Interviewer: The target is a TetR family transcriptional regulator from Corynebacterium camporealensis: MKTPIVDAMNKETNSPVPAVPKPDSTAAAILAAAREAFIDKGLEATTIAAVARRAGVSRQTVYNHYPNIRFLAASVLTQELLQVLSLFEPAPDSVDELIECLISASNYVRDNTFVEALVRNDPQVLITYQYQRLGTSQLYLIDTLSTIIERLQNKAAQGEHPPLRDAAPRTIATFLLTTVQMRALSRHALRQVADGDTWDNELQALLKGYLYS

The starting nanobody, numbered sequentially along its chain, is: EVQLQASGGGFVQPGGSLRLSCAASGYSARSAMRGWFRQAPGKEREFVSAITSSDDGDTYYADSVKGRFTISRDNSKNTVYLQMNSLRAEDTATYYCAPILWFDEEYGGAIFVYWGQGTQVTVSS

Folding the sequences together gives this model.
């Protein structure tokens, strides 16, 4: 669904925005305030004015860093996805290490207060990016995972790692992303059946069976 | 450790052409969107063009460059190109390439991860 026409009419220029602002900068403070405002009110109900008040800056200061509310919301979402990527640094050097990273990533998403607020306030975002299409940030994560998987497959071909699944790296990476994401987003349904420790063990078993097949 | 390298800039007369390259090493960028950005002296950086990962990859252009610039990619070299034709003095800028993590196709904005070194394009008579 398109953003309201009012947002389009308020634009002067859409300057490119870095995904990761400098630590302790005004941009970082604005982004943190926006994250909290989105948790409190949801993506659709949060205004630049509300973010500015929460950050303790003027509306003009917010606009100087983030040209409109769409950029600010996208920047918060992108920051959360990049935190997931950081869990793969340093790059895993074995399938077992990759599995540990994937479980850590799944648990990070599961326990993330921003993601919990999306489930509560903005569920269409989750439906879109789990079931309807892959976002640009998800494709970036798939590229990162694909590179890791390709390196491990090459190591196995050279006798430096046990054999692992011999499908296309991008196919494996895509299935891993959507599977891990689904488990993370299903915390409430899964908790009706068993504790989180159970699901960590089941995810590990599933990933081992898939990657070592 | 992944580096995106923009190259191919130079000095050219108005109406001339240049082709910029954006190569990636040690990184599979087949799924990620990549874009070109520019910054003229004393001005804010601005979006120029972007291309998606698909084989028939969608392309996007700023209004100021539509019809003059063409973005393309070569999967075998993991390289994205920007063909710049009918160059004008106002195209003078440092040109950068970067992965795009979010793109607003309606308003022409982008969120990027890296901002490596750029390549200078100078259009002057």
């Amino acid at each position: 669904m398109k953003t309201p026409i009012v947002d389009a009419m308020n634009k002067e220029t859409n300057s490119p925005v870095p995904a990761v602002p400098k630590p302790d900068s005004t941009a970082a403070a604005i982004l943190a305030a926006a994250r909290e405002a989105f948790i409190d009110k949801g993506l659709e109900a949060t205004t630049i004015a509300a973010v500015a008040r929460r950050a303790g800056v003027s509306r003009q200061t917010v606009y100087n860093h983030y040209p409109n509310i769409r950029f600010l919301a996208a920047s918060v979402l992108t920051q959360e996805l990049l935190q997931v990527l950081s869990l793969f640094e340093p790059a895993p050097d074995s399938v077992d290490e990759l599995i540990e990273c994937l479980i850590s990533a799944s648990n990070y998403v599961r326990d993330n207060t921003f993601v919990e607020a999306l489930v509560r306030n903005d569920p269409q975002v989750l439906i879109t990016y789990q079931y309807q299409r892959l976002g640009t940030s998800q494709l970036y994560l798939i590229d990162t995972l694909s590179t890791i998987i390709e390196r491990l497959q090459n190591k196995a071909a050279q006798g430096e790692h046990p054999p692992l699944r011999d499908a296309a790296p991008r196919t494996i990476a895509t299935f891993l992303l959507t599977t891990v994401q689904m488990r993370a987003l299903s915390r409430h349904a899964l908790r009706q059946v068993a504790d989180g420790d159970t699901w960590d063990n089941e995810l590990q078993a599933l990933l081992k069976g898939y990657l070592y097949s | 450790e992944v580096q995106l390298q923009a190259s191919g800039g130079g000095f050219v007369q108005p109406g001339g052409s240049l082709r910029l390259s954006c190569a990636a090493s040690g990184y599979s960028a087949r799924s990620a969107m990549r874009g070109w950005f520019r910054q003229a002296p004393g001005k804010e950086r601005e979006f120029v063009s972007a291309i998606t990962s698909s084989d028939d990859g969608d392309t996007y252009y700023a209004d100021s460059v539509k019809g003059r610039f063409t973005i393309s990619r070569d999967n075998s070299k993991n390289t994205v190109y920007l063909q710049m034709n009918s160059l004008r003095a106002e195209d003078t800028a440092t040109y950068y390439c970067a992965p795009i993590l979010w793109f607003d196709e309606e308003y022409g904005g982008a969120i990027f991860v890296y901002w490596g070194q750029g390549t200078q394009v100078t259009v002057s008579s």

Every structure and binding outcome here is computed, not measured.

Binder A29 grazes target D143, M33 rests on target T136, and F112 lies along target P16, V17 and P18. What do A29→K, M33→Q and F112→M do to affinity?

Designer: They lower predicted affinity, so the starting design remains the baseline. No reliable pose emerges, but losing an aromatic ring against the target's prolines may contribute.

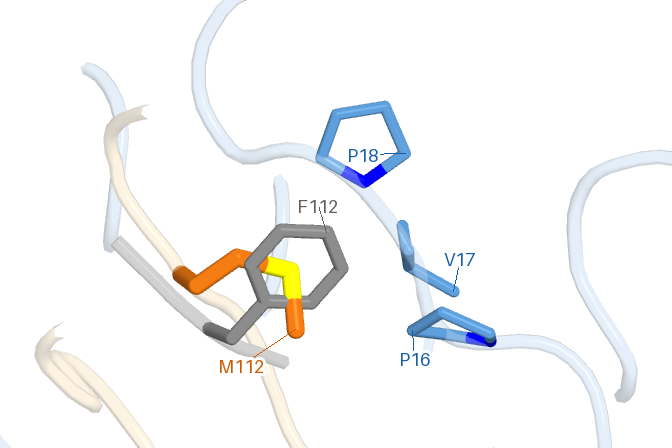
F112→M near target P16, V17 and P18, with the old side chain gray, the new one orange and target residues blue. In every panel, a dashed line is a polar contact in that particular model; a bond that most other predictions lack is treated as absent in the text.

Interviewer: Binder D104 forms a salt bridge with target R70, and A110 pairs backbones with target V17. Would D104→E and A110→V give a firmer hold?

Designer: No, the predicted hold is far weaker, with no dependable pose. Glutamate keeps the charge, so its extra length or valine's bulk may be the difficulty.

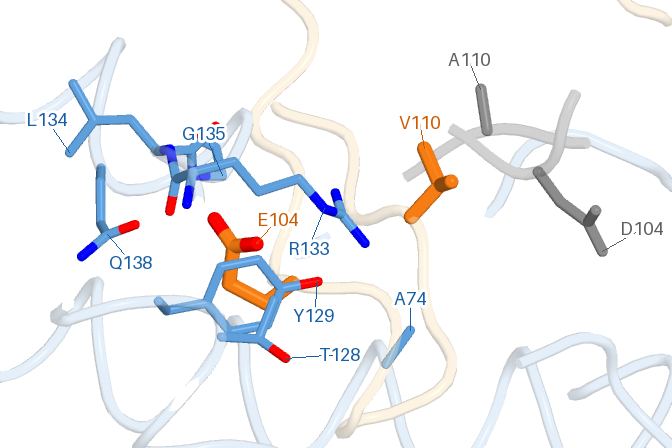
D104→E and A110→V overlaid on the baseline pose, with target A74, Y129 and R133.

Interviewer: Binder G26 has no steady contact, and S53 brushes target L139. Would G26→V with S53→T make a stronger or weaker binder?

Designer: Much weaker, as modelled, and its placement is uncertain. The old contacts don't explain this.

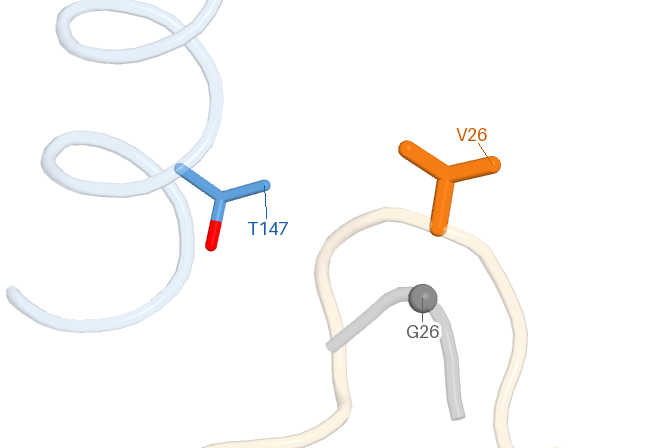
G26→V with target T147.

Interviewer: Binder R30 sits near the similarly charged target R170. D104 and Y107 both meet target R70, and Y107's backbone bonds to target N14. With R30→Y, D104→N and Y107→W, is the binder less sticky?

Designer: Yes, far less in the prediction, which settles on no pose. Losing the salt bridge may outweigh any relief from repulsion, though the mutations aren't separated.

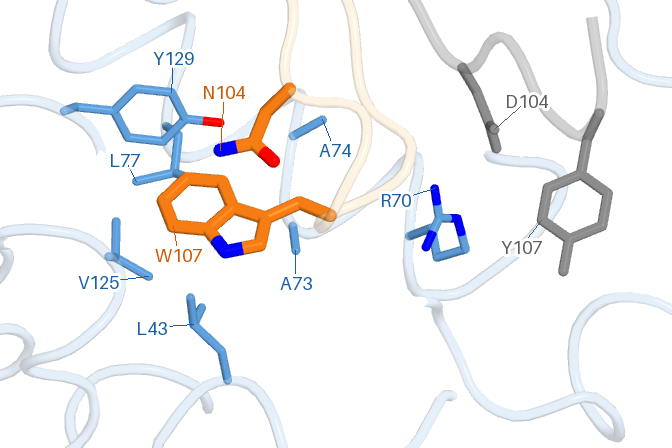
Y107→W and D104→N overlaid on the baseline pose, with target R70, A73 and A74.

Interviewer: Binder S28 skims target D143 and T147, P99 rests against target Y140, and D104 touches target R70 and F71. Do S28→L, P99→M and D104→F leave the target more firmly bound?

Designer: No, much less firmly by prediction, and the new contacts are unresolved. Phenylalanine cannot form the salt bridge, and removing proline may loosen the binder's CDR3 loop.

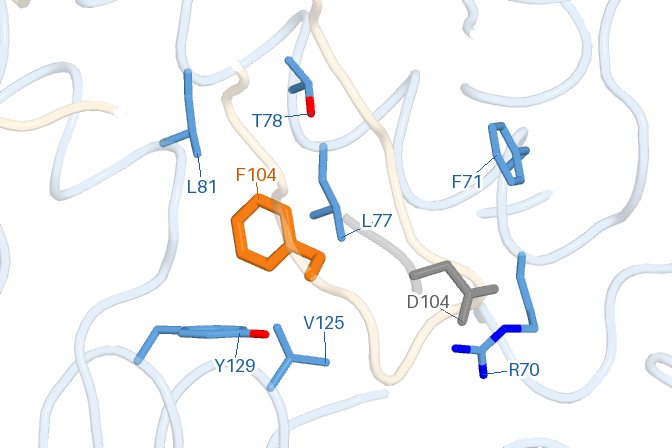
D104→F overlaid on the baseline pose, with target R70 and F71.

Interviewer: Binder S28 lightly touches target D143 and T147, as I100 does target T136. Do S28→N and I100→R favour or disfavour binding?

Designer: They strongly disfavour predicted binding, leaving no clear pose. Such marginal contacts offer little explanation.

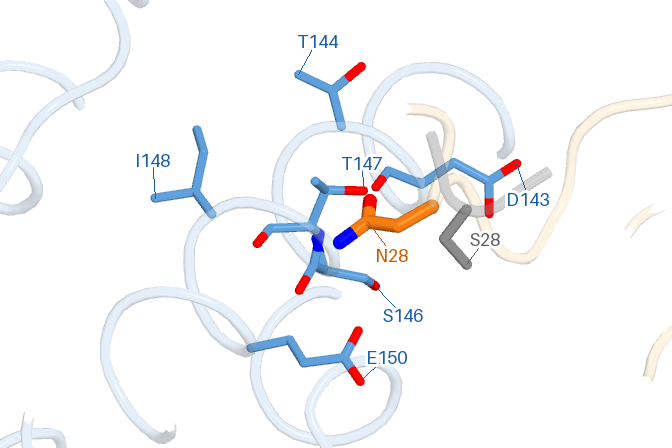
S28→N overlaid on the baseline pose, with target D143, T147 and E150.

Interviewer: Binder L101 nestles among target T78, L82 and Y140, while A110 bonds to target V17's backbone. What do L101→T and A110→W do to affinity?

Designer: Computed affinity drops sharply, without a trustworthy pose. Threonine probably fills that largely hydrophobic patch poorly, and tryptophan may crowd the backbone pairing.

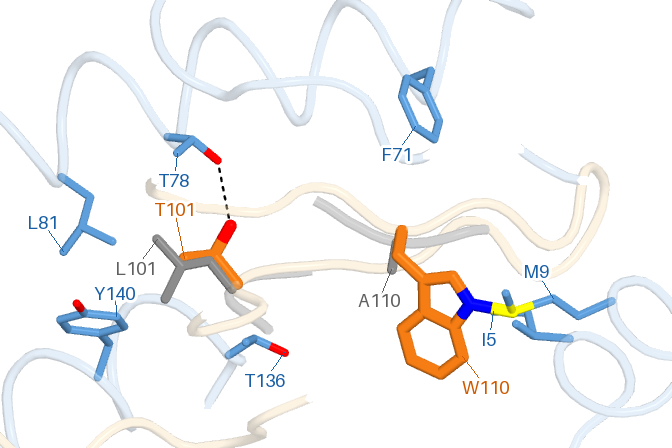
L101→T and A110→W with target F71, T78, L81 and Y140.

Interviewer: Binder S31 hydrogen-bonds to target D143, M33 touches target T136, and Y107 leans on target R70. Would S31→E, M33→E and Y107→G tighten the grip?

Designer: No, the expected grip is far looser, and the arrangement unclear. Glutamate at 31 could repel target D143, while glycine gives up the tyrosine's packing.

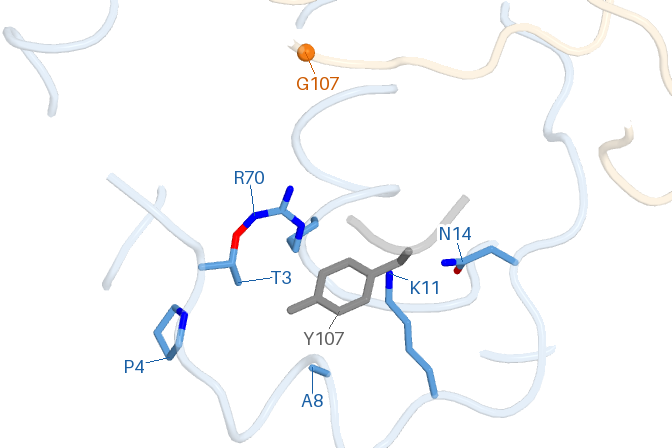
Y107→G overlaid on the baseline pose, with target N14 and R70.

Interviewer: Binder A29 and S53 just reach target D143 and L139 respectively, and R30 neighbours target R170. Is a variant with A29→L, R30→K and S53→N stronger or weaker?

Designer: Far weaker in the model, with no convincing pose. Lysine retains the like charge, but the contacts don't account for the drop.

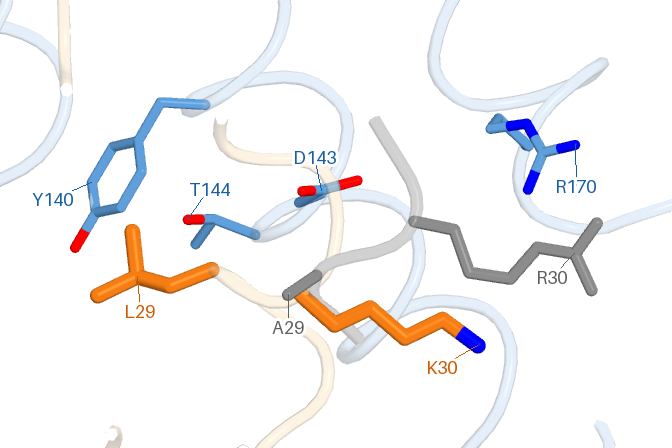
R30→K and A29→L overlaid on the baseline pose, with target D143 and R170.

Interviewer: Binder I100 grazes target T136, E106 grazes target K2, and F112 covers target P16 through P18. Do I100→Q, E106→W and F112→I reduce stickiness?

Designer: Yes, predicted stickiness falls greatly, and the binder cannot be placed reliably. The missing ring at 112 is again one suspect.

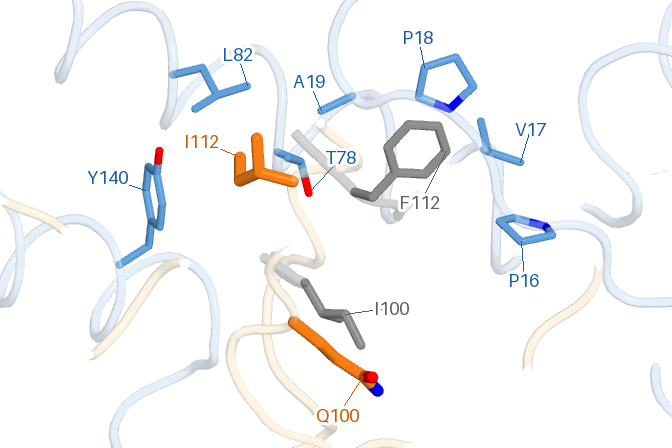
F112→I and I100→Q overlaid on the baseline pose, with target P16, P18 and Y140.

Interviewer: Binder A110 pairs with target V17, and I111 fits against target A19, A74 and S75. Do A110→L and I111→T hold the target more firmly than the baseline does?

Designer: No, far less firmly as computed, with no settled pose, so the starting design is still the baseline. Threonine may weaken nonpolar packing, or leucine may be too large.

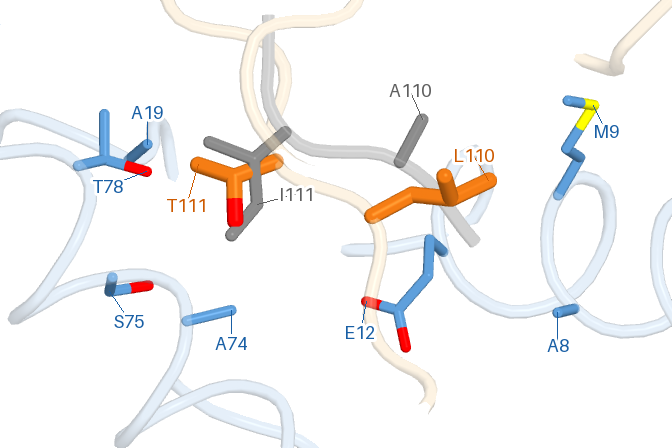
I111→T and A110→L with target A19, A74 and S75.

Interviewer: Binder S54 has no stable contact, W102 touches target R70, F71 and A74, and F112 lines target P16 through P18. Do S54→V, W102→Y and F112→Y favour binding?

Designer: They favour predicted binding, and all three enter the baseline. V54 now meets target L139, Y102 keeps target F71 and A74, and Y112 preserves both the packing and the backbone bonds to target V17 and A19.

Elsewhere, binder F47 pairs backbones with target N14, E106 forms a salt bridge with target R70, and V113 reaches target Y140. Adding hydrophobic contact while keeping both aromatic positions plausibly helps, but no mutation earns the credit alone.

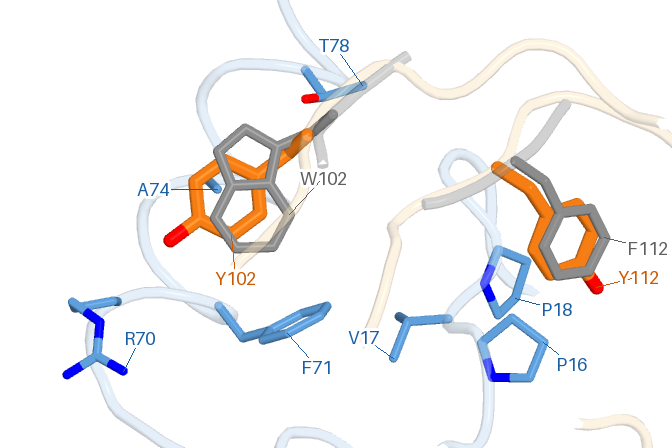
F112→Y and W102→Y with target P16, V17, P18, F71 and A74.

Interviewer: Now binder S28 makes a backbone hydrogen bond to target T147, A32 contacts target Y140 and D143, and E106 pairs with target R70. What do S28→T, A32→Y and E106→D do to affinity?

Designer: They lower modelled affinity, so the baseline stands. The pose shifts: Y32 meets target T136 and L139 and keeps its backbone bond to target D143, but T28 and D106 only brush their partners. Binder S31 loses target L139 and its hydrogen bonds to target D143.

These losses seem to outweigh gains such as a salt bridge from binder R30 to target E150. Tyrosine may displace the CDR1 loop, and aspartate may be too short to bridge.

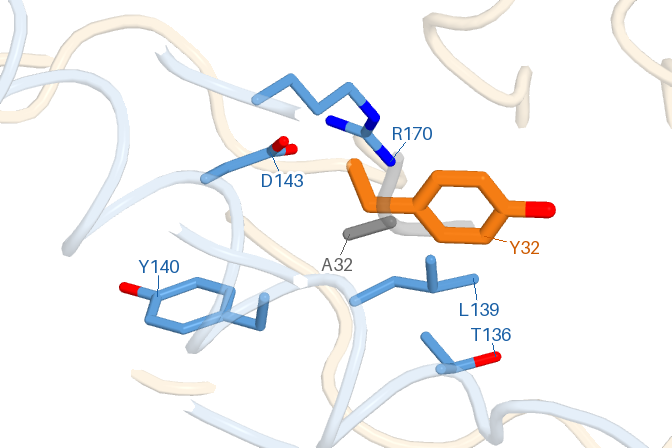
A32→Y with target T136, L139, Y140 and D143.

Interviewer: Binder Y102 sits on target F71 and A74, A110 bonds to target V17, and Y112 covers target P16 through P18. Would Y102→F, A110→D and Y112→N hold on more firmly?

Designer: No, much less firmly by prediction, with no credible pose. Removing the ring at 112 and adding charge at 110 might disrupt pairing with the target's loop.

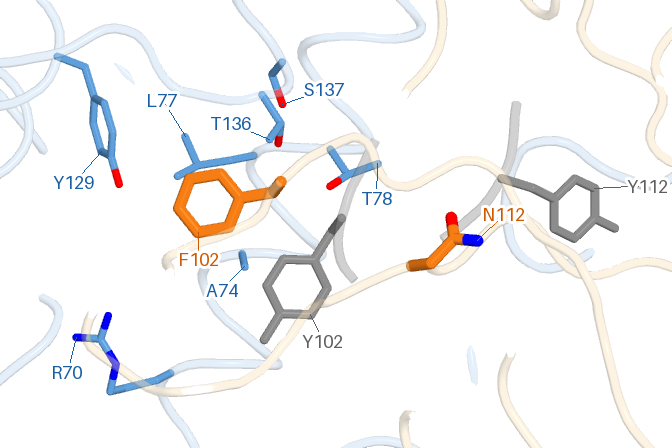
Y102→F and Y112→N with target R70, A74 and T78.

Interviewer: Binder S31 bonds to target D143, Y107 touches target P67 and F71, and I111 contacts target A19, F71, A74 and S75. Would S31→A, Y107→W and I111→Y make it stronger or weaker?

Designer: Far weaker, as predicted, and its contacts are uncertain. Alanine lacks serine's hydrogen-bonding hydroxyl, and the bulkier aromatics may not fit.

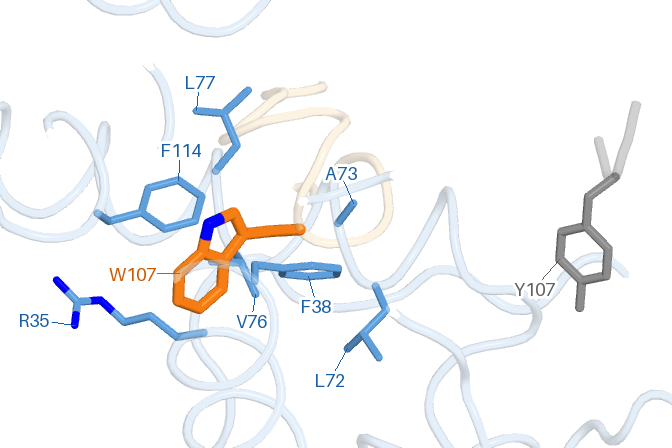
Y107→W overlaid on the baseline pose, with target L72, A73 and V76.

Interviewer: Binder G108 makes a backbone hydrogen bond to target N14, and G109 skims target N14 and F71. With G108→L and G109→K, is the binder less sticky?

Designer: No, it is predicted to be stickier, and both mutations carry forward. K109 hydrogen-bonds to the backbone of target T13 and S15 and lies against target V17, P67 and F71. L108 merely grazes target N14, while binder L101 loses target L82 and V113 loses target Y140.

Lysine's long nonpolar stem and polar tip seem suited to this mixed site, though leucine's contribution isn't isolated.

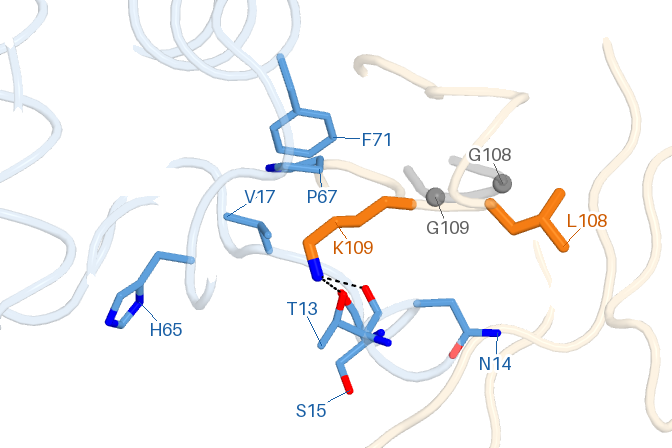
G109→K and G108→L with target T13, N14, S15, V17, P67 and F71.

Interviewer: Which design is best overall?

Designer: The one carrying S54→V, W102→Y, G108→L, G109→K and F112→Y. Its predicted binding is far better than the starting design's, with moderate confidence in the interface: EVQLQASGGGFVQPGGSLRLSCAASGYSARSAMRGWFRQAPGKEREFVSAITSVDDGDTYYADSVKGRFTISRDNSKNTVYLQMNSLRAEDTATYYCAPILYFDEEYLKAIYVYWGQGTQVTVSS

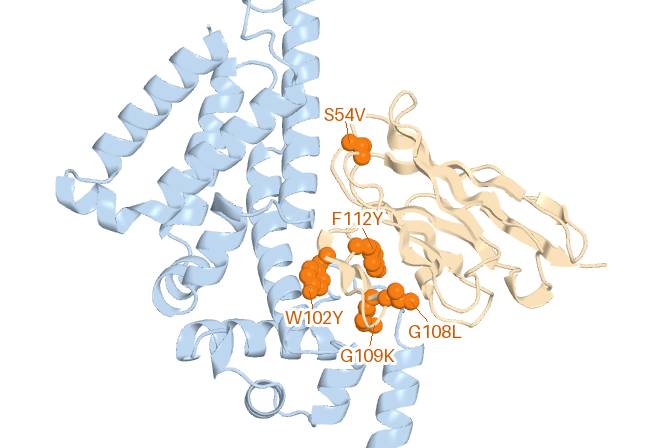
The final complex, with the target pale blue, the binder pale orange and the mutated side chains as orange spheres.

Interviewer: What does this target want from a binder?

Designer: Along the target's P16 to A19 loop, the predictions favour backbone pairing through a small binder A110 and an aromatic residue at 112, with lysine at 109 bridging to target F71. Against the target's helices, they favour binder P99, aliphatic L101 and I111, an aromatic at 102, and D104 facing target R70. Near target D143, they favour binder S31's hydroxyl and a compact A32.

They argue against bulk or charge at binder 110, dropping the ring at 112, threonine at 101 or 111, and replacing S31, D104 or Y107. Because the mutations come in groups, each preference remains an inference.